The target is a TPR repeats containing protein from Cuniculiplasma.

Target sequence: MGFLSLRRNRTKSAVVNLESENDRIEPYMVKVLEKDHEKRTMNYEKNSSLAYEYVSSSLILAEVYAKIGKMDDARKLLDSSKNEIDKIESVEKRNTMETLYGKVEKRIH

Starting minibinder sequence: VRSLLERALMSDNPREALAEVRSAYRRTRRALREARRSGSPAARRLRRIARNYTVMMAFLQGQVEDEERAQ

Backbone model:
Amino acid sequence: MGFLSLRRNRTKSAVVNLESENDRIEPYMVKVLEKDHEKRTMNYEKNSSLAYEYVSSSLILAEVYAKIGKMDDARKLLDSSKNEIDKIESVEKRNTMETLYGKVEKRIH
Amino acid sequence: VRSLLERALMSDNPREALAEVRSAYRRTRRALREARRSGSPAARRLRRIARNYTVMMAFLQGQVEDEERAQ
Repeated sequence: MGFLSLRRNRTKSAVVNLESENDRIEPYMVKVLEKDHEKRTMNYEKNSSLAYEYVSSSLILAEVYAKIGKMDDARKLLDSSKNEIDKIESVEKRNTMETLYGKVEKRIH
Repeated sequence: VRSLLERALMSDNPREALAEVRSAYRRTRRALREARRSGSPAARRLRRIARNYTVMMAFLQGQVEDEERAQ
């Protein structure tokens, strides 16, 4: 019996949806984060105490946009979140968002 | 077969999905440490996979908090 590399064919035929696709930022992941950010934006418009959720979702999405090369979209989110960081009541959460803001800003610029 | 991230995205139980993704993240981080120690070329891919998991965990955590807040 020849030892051709047969042991992996069945596994590889199923791989299309597996780990190799998950090592990139996929369109469905971007769409999920866009929907989440849209929801957080609407919630913040109705309840001013939710600044952290708005800023967090904005900066996460901006980082993802920068990773996939959508720099203009990332910059828009960065700009829209900048003035809202100061409205985060928790000092620890605000400092975390300031750090994330700087990280995303450097990636874009 | 759908990936873990796809199943987690479509789950109607965000607490269970979050736990599953966290477990996969820990396994991936362990594999990443091993790959870095051995100089394996897999380290780059494992790092990217781990990053995708952190994005999904952040999203799922928000869904869990929404359920806890739902009146």

Every structure here is computed, and every verdict on binding comes from a prediction of the interface, not a measurement.

## Trial 1: Ser3Asp/Gly62Trp

The double mutation Ser3Asp/Gly62Trp is strongly disfavored by the calculation. In the starting binder, loop residue Ser3 grazes target Asn22 and Tyr28, while Gly62 in helix 3 hydrogen-bonds through its backbone to target Arg40. The variant cannot be placed reliably on the target. The new charge, the added bulk or both could be responsible, and the starting design remains the incumbent.

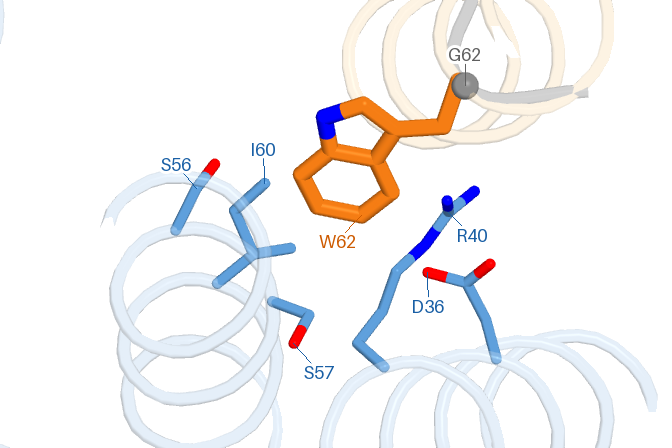
Gly62Trp laid onto the earlier pose near target Asp36, Arg40 and Ile60, with the old residue in gray, the new one in orange and target residues in blue. Throughout, dashed lines are the polar contacts of just the one model drawn; the text goes by what most predictions agree on, which may be fewer bonds.

## Trial 2: Val55Ala

With Val55Ala in helix 3, predicted affinity falls sharply. The binder's valine rests against target Leu33, and with alanine no dependable binding mode emerges. Removing two methyl groups probably leaves a hydrophobic part of the interface underfilled. Valine stays.

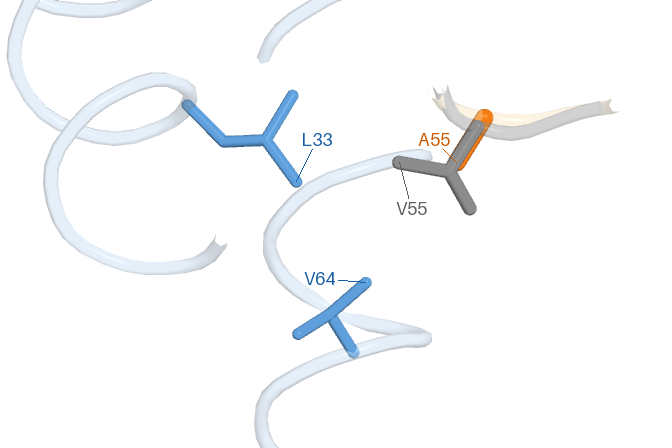
Val55Ala superimposed on the earlier pose, with target Leu33 and Val64.

## Trial 3: Arg45Lys

Arg45Lys, in helix 3, is predicted to be neutral. Lysine still lies against target Asp23 but lacks arginine's salt bridge to it. Binder Arg48 also loses its hydrogen bond to that residue's backbone, while binder Val55 gains contact with target Met29. The salt bridge from position 45 thus appears dispensable, and the incumbent is unchanged.

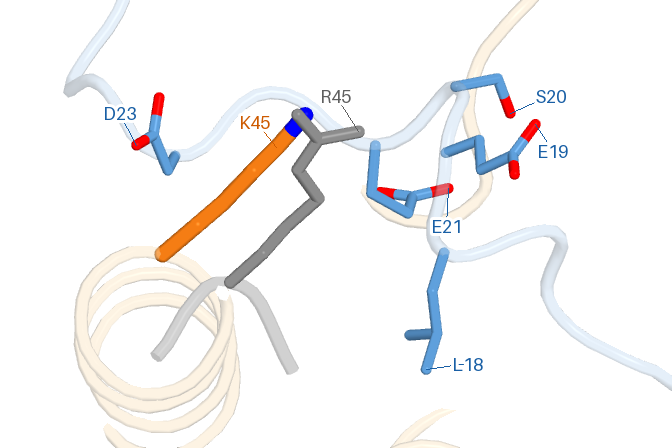
Arg45Lys beside target Leu18, Glu19, Glu21 and Asp23.

## Trial 4: Gln63Leu

Gln63Leu makes a much poorer predicted binder. Gln63, on binder helix 3, hydrogen-bonds to target Asp36, and the leucine variant has no trustworthy pose. Leucine is similar in size but cannot donate a side-chain hydrogen bond, so it would plausibly leave the carboxylate facing a nonpolar group. The mutation is dropped.

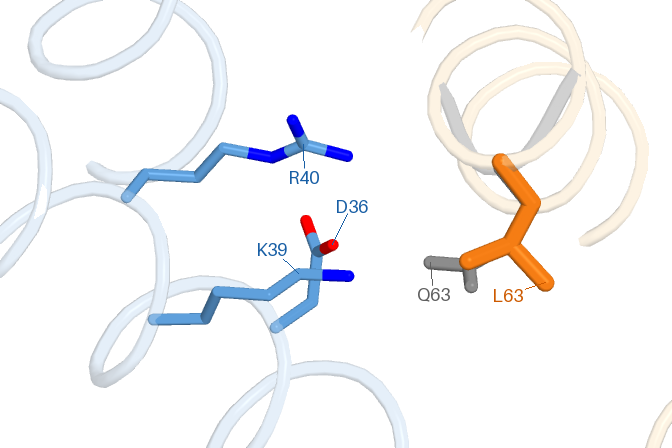
Gln63Leu overlaid on the earlier pose, near target Asp36, Lys39 and Arg40.

## Trial 5: Arg69Glu

Arg69Glu, near the end of helix 3, is expected to hurt binding. The arginine forms a salt bridge with target Glu53, though it also sits close to the like charge of target Arg40. The variant's placement is uncertain. Repulsion from target Glu53 may cost glutamate more than it could gain near target Arg40. The binder keeps Arg69.

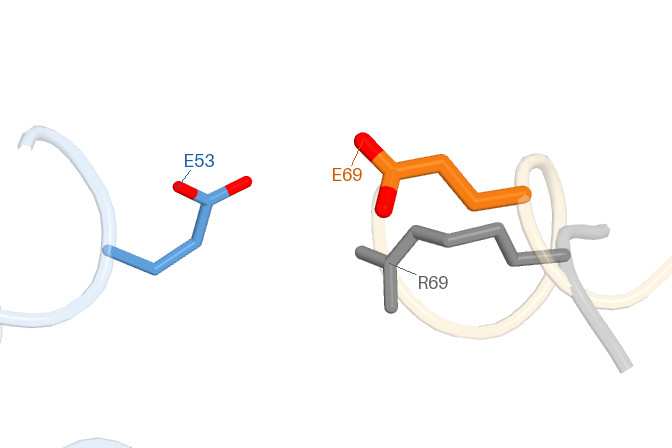
Arg69Glu and target Glu53.

## Trial 6: Asn52Ser

Asn52Ser is predicted to be highly deleterious. From helix 3, the binder's asparagine hydrogen-bonds to the backbone of target loop residues Asn22 and Arg24 and touches target Met29. With serine, the calculation finds no convincing complex. Serine is also polar, but is probably too short to bridge the loop as the amide does. Asparagine is retained.

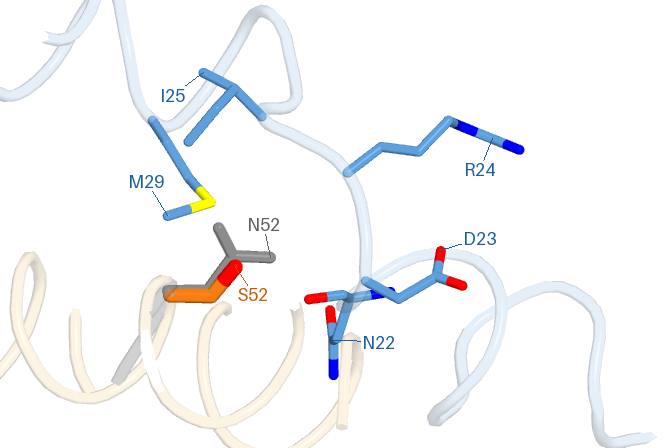
Asn52Ser laid onto the earlier pose, with target Asn22, Asp23, Arg24 and Met29.

## Trial 7: Arg45Glu

Predicted affinity falls steeply with Arg45Glu. The incumbent's arginine pairs with target Asp23, whereas the glutamate variant has no well-defined position on the target. Since lysine loses the same salt bridge harmlessly, the likelier problem is a negative charge beside an acidic target loop carrying Glu19, Glu21 and Asp23. The starting design is still the incumbent.

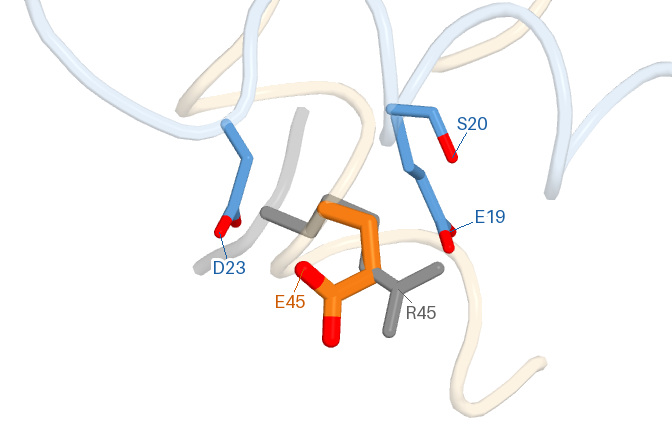
Arg45Glu near target Glu19, Ser20 and Asp23.

## Trial 8: Val55Ile

Val55Ile is favored by the calculation and becomes part of the incumbent. Isoleucine preserves the contact with target Leu33 and also reaches target Val64, while binder Arg51 settles against target Lys67. Taken with the alanine result, this suggests a hydrophobic space between target helices that one extra carbon fills better than valine can.

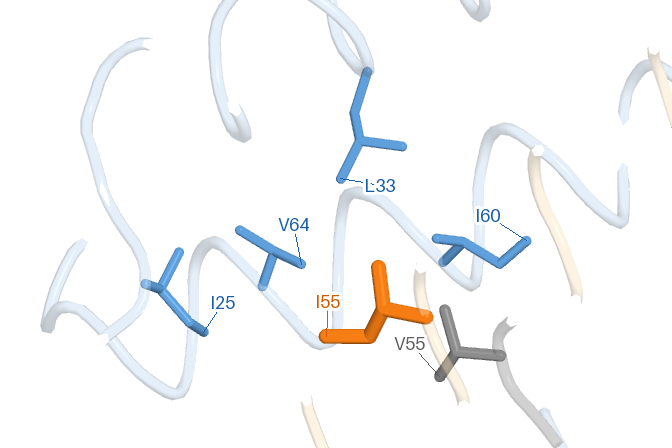
Val55Ile among target Ile25, Leu33, Ile60 and Val64.

## Trial 9: Phe59Tyr

Phe59Tyr, in helix 3, gives a better predicted binder and is carried forward. Phenylalanine contacts target Val32, Leu33 and Asp36; tyrosine keeps Val32 and Asp36 but leaves Leu33. A ring with a polar tip may suit this boundary between nonpolar and charged surface, but no new hydrogen bond appears, and the contacts do not explain the gain.

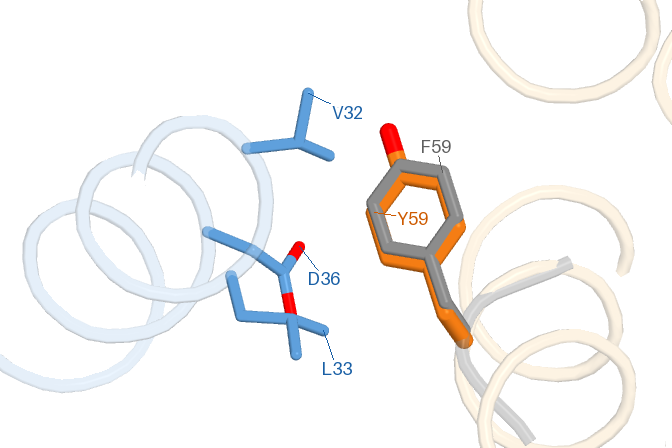
Phe59Tyr with target Val32, Leu33 and Asp36.

## Trial 10: Tyr53His

Tyr53His leaves predicted affinity about where it is. The helix 3 tyrosine leans on target Glu21, and histidine adds a hydrogen bond to that contact. However, the binder shifts: its Ser3 loses touch with target Glu21, and its Arg45 loses a hydrogen bond to the backbone of target Glu19. Gains and losses may cancel, and tyrosine stays.

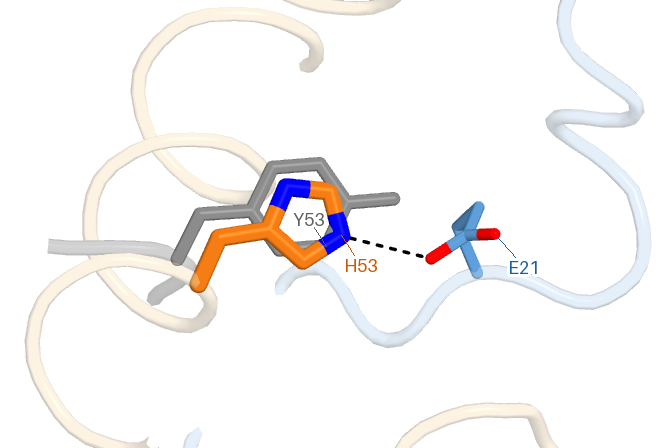
Tyr53His beside target Glu21.

## Trial 11: Ser3Asp

On its own, Ser3Asp is expected to hurt binding severely. The incumbent's Ser3 lies against target Glu21, and the aspartate variant yields no reliable pose. As with Arg45Glu, repulsion from the acidic target loop is a reasonable inference. This mutation could be enough to account for trial 1, leaving the effect of Gly62Trp unknown. Serine is kept.

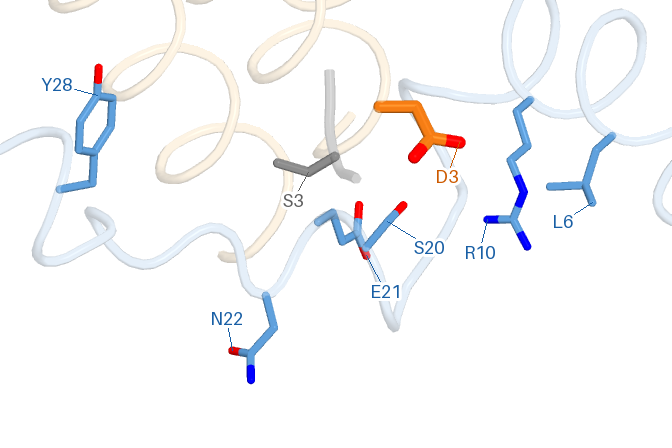
Ser3Asp near target Arg10, Glu21, Asn22 and Tyr28.

## Trial 12: Arg27Leu

The calculation disfavors Arg27Leu, in helix 2. The arginine only brushes target Phe3, and the leucine only brushes target Arg10. Elsewhere, binder Leu46 gains contact with target Leu18 and binder Arg51 gains a salt bridge to target Glu63. These contacts do not account for the decline. The incumbent stands.

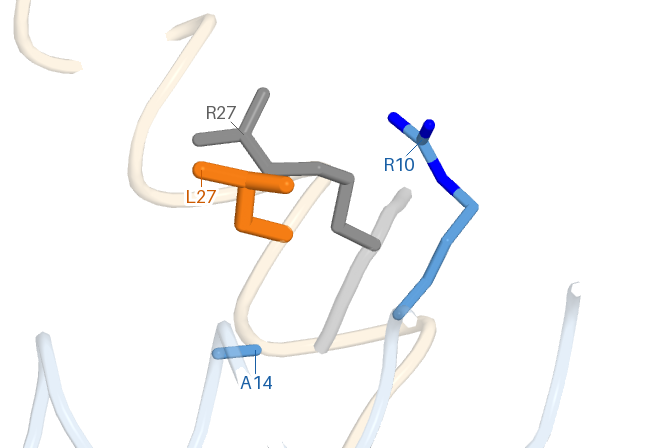
Arg27Leu with target Arg10 and Ala14.

## Trial 13: Arg45Ile

Arg45Ile produces a far poorer predicted binder and is set aside. In this incumbent, Arg45 hydrogen-bonds to the backbone of target Leu18, Glu19 and Glu21 as well as pairing with target Asp23. Isoleucine makes no lasting contact, and the binder moves. Its Arg48 loses packing against target Asp23, and its Asn52 loses the bond to the backbone of target Arg24. Binder Ile49 trades target Glu21 for Asn22, and binder Arg51 pairs with target Glu63. A branched, nonpolar side chain seems to fit poorly beside this polar loop.

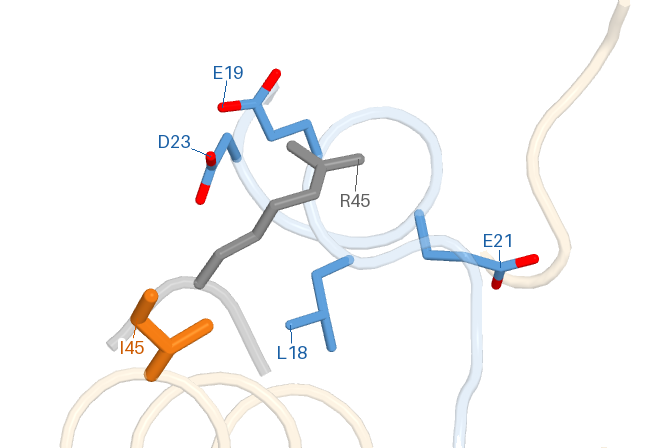
Arg45Ile beside target Leu18, Glu19, Glu21 and Asp23.

## Trial 14: Leu4Val/Glu6Gln

Leu4Val/Glu6Gln, in helix 1, is predicted to be beneficial, and both mutations join the incumbent. Valine keeps leucine's backbone hydrogen bond to target Glu21 and adds packing there, while glutamine gives up glutamate's contact with target Tyr28. Binder Arg51 gains a salt bridge to target Glu63, and binder Arg45 loses its bond to the backbone of target Glu19. Closer packing or less negative charge near the acidic loop could help, but neither mutation can be credited separately.

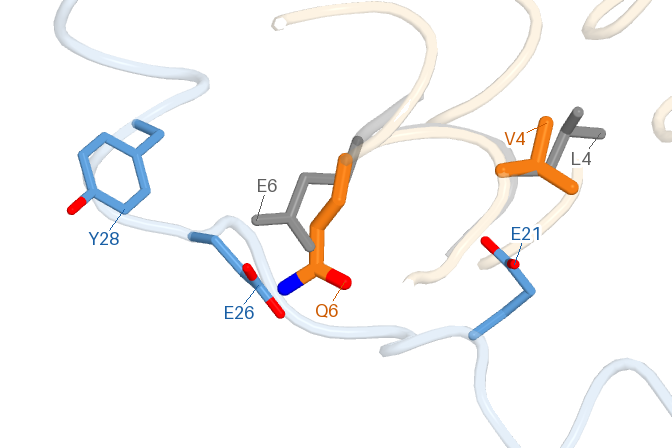
Leu4Val/Glu6Gln with target Glu21, Glu26 and Tyr28.

## Trial 15: Arg51Glu

With Arg51Glu in helix 3, predicted affinity rises. Arginine's salt bridge to target Glu63 gives way to salt bridges from glutamate to target Lys67 and Arg107. This helical patch offers both charges, and its basic residues appear to be the better partners. Negative charge can therefore suit the binder when it faces this part of the target. Glu51 is adopted.

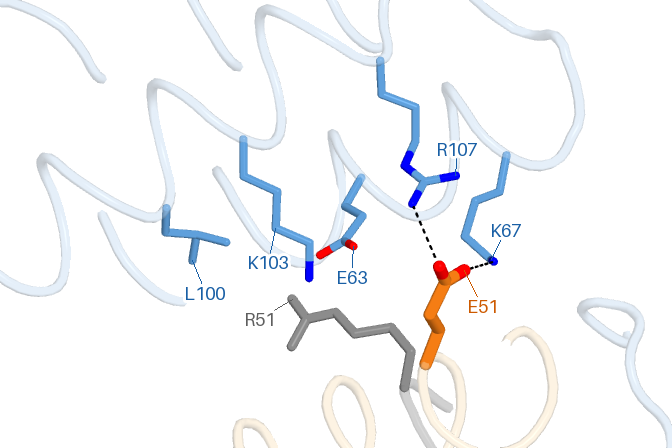
Arg51Glu among target Glu63, Lys67, Lys103 and Arg107.

## Trial 16: Arg45Gly

Arg45Gly is expected neither to help nor to hurt. Here arginine hydrogen-bonds to the backbone of target Glu21 and rests on target Asp23, which glycine scarcely reaches. Binder Leu9 gains contact with target Met29, while binder Val4 loses packing on target Glu21 and binder Asn52 loses its bond to the backbone of target Asn22.

The incumbent keeps arginine, though it appears inessential. The penalties for glutamate and isoleucine probably reflect what those side chains introduce, with the caveat that they are tested in earlier incumbents.

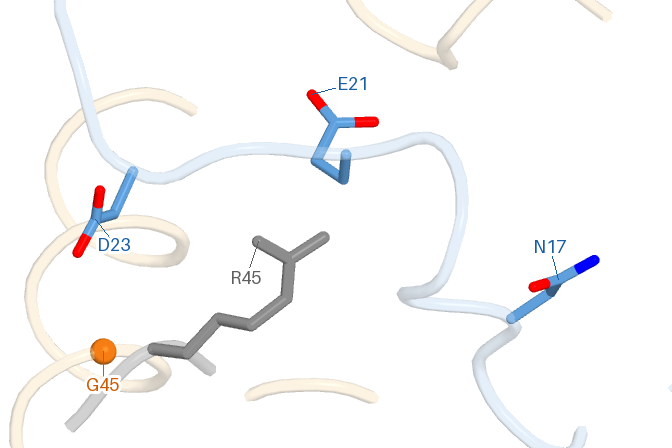
Arg45Gly near target Asn17, Glu21 and Asp23.

## Trial 17: Met56Phe

Met56Phe, in helix 3, is expected to help binding and enters the incumbent. Methionine touches target Met29, whereas phenylalanine spans target Met29 and Leu33. Binder Leu5 and Leu9 also gain contact with target Met29, and binder Leu46 with target Val16. In exchange, target Glu21 loses its contact with binder Ser3 and its hydrogen bond with binder Val4, and binder Leu9 leaves target Val32. The ring plausibly consolidates a hydrophobic cluster worth more than those losses.

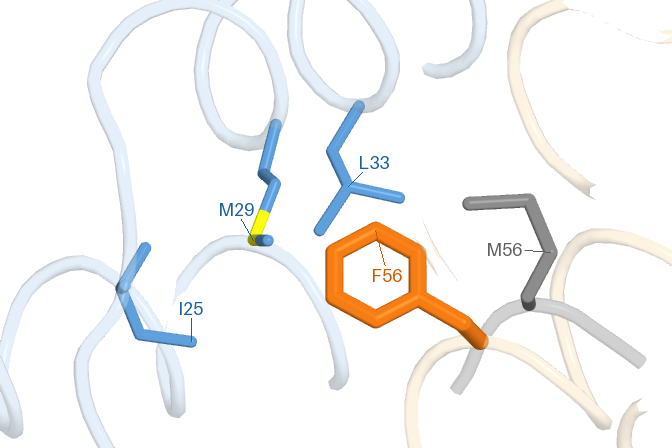
Met56Phe with target Ile25, Met29 and Leu33.

## Trial 18: Ile55Phe

Ile55Phe is predicted to be deleterious. The incumbent's isoleucine now sits against target Glu63, Val64 and Lys67. Phenylalanine meets target Leu59, Ile60, Glu63, Leu100 and Val104 in a shifted pose. Other contacts form, including binder Leu9 with target Leu33, but binder Leu5, Arg45 and Leu46 lose their packing on target Met29, Asp23 and Val16, respectively. The ring seems too large to fit without displacing the rest of the interface, so isoleucine stays.

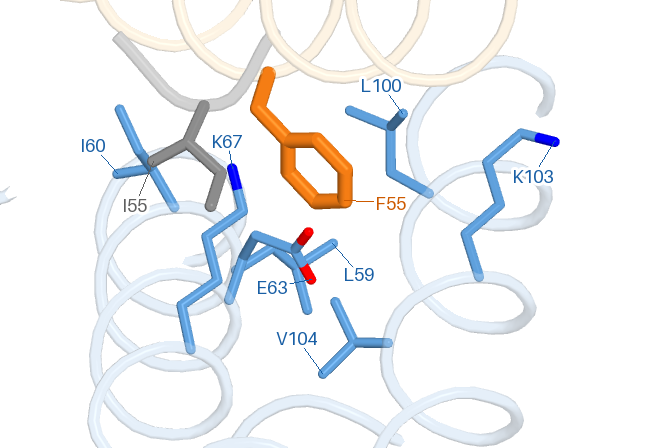
Ile55Phe among target Leu59, Ile60, Glu63, Leu100 and Val104.

## Trial 19: Ala31Val

Ala31Val, in helix 2, makes no appreciable difference to predicted affinity. Alanine lies just within reach of target Ala14 and Val16, and valine makes firmer contact with Ala14. Binder Val4 regains its backbone hydrogen bond to target Glu21, but binder Leu46 loses target Val16. The exchange looks roughly even, and alanine is retained.

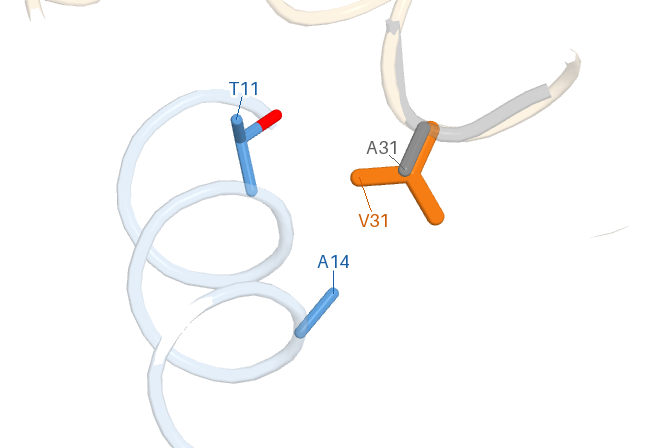
Ala31Val near target Thr11 and Ala14, with the old binder laid onto the new pose.

## The resulting design

The best design is the incumbent from trial 17, carrying Leu4Val/Glu6Gln/Arg51Glu/Val55Ile/Met56Phe/Phe59Tyr. It is a far better predicted binder than the starting design, and its interface is modelled with confidence.

Final sequence: VRSVLQRALMSDNPREALAEVRSAYRRTRRALREARRSGSPAARRLRRIAENYTIFMAYLQGQVEDEERAQ

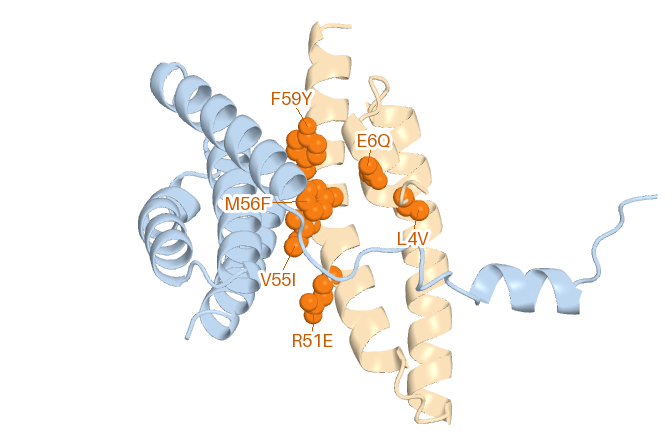
The whole final complex, with the target in pale blue, the binder in pale orange and side chains that differ from the start as orange spheres.

## What this target wants

The predictions favor an interface carried by binder helix 3, with a carefully sized hydrophobic center. Position 55, against target Glu63, Val64 and Lys67, does best with isoleucine; alanine appears too small and phenylalanine too large. Phenylalanine is favored at 56 over target Met29 and Leu33, and tyrosine at 59 beside target Val32, Leu33 and Asp36. From helix 1, binder Leu5 and Leu9 add packing around target Met29. Binder Val4 and Gln6, favored as a pair, touch target Glu21 and Tyr28 in the final model.

Around that center, the calculation favors specific polar partners. The binder's amides are worth preserving: Asn52 for the target loop backbone, at Asp23 in the final model, and Gln63 for target Asp36. Charges do best when matched locally, with binder Glu51 facing target Lys67 and Arg107, and binder Arg69 facing target Glu53. Salt bridges also join binder Arg48 to target Asp23 and binder Asp66 to target Lys39 and Arg40, though neither position is tested.

The predictions argue against acidic residues at binder positions 3 and 45, beside the target's acidic loop. Position 45 accepts arginine, lysine or glycine, but isoleucine is strongly disfavored there. Leucine at binder position 27 is also disfavored, for reasons the contacts leave open. Added bulk is favored where it extends the central hydrophobic packing without moving the binder from its pose.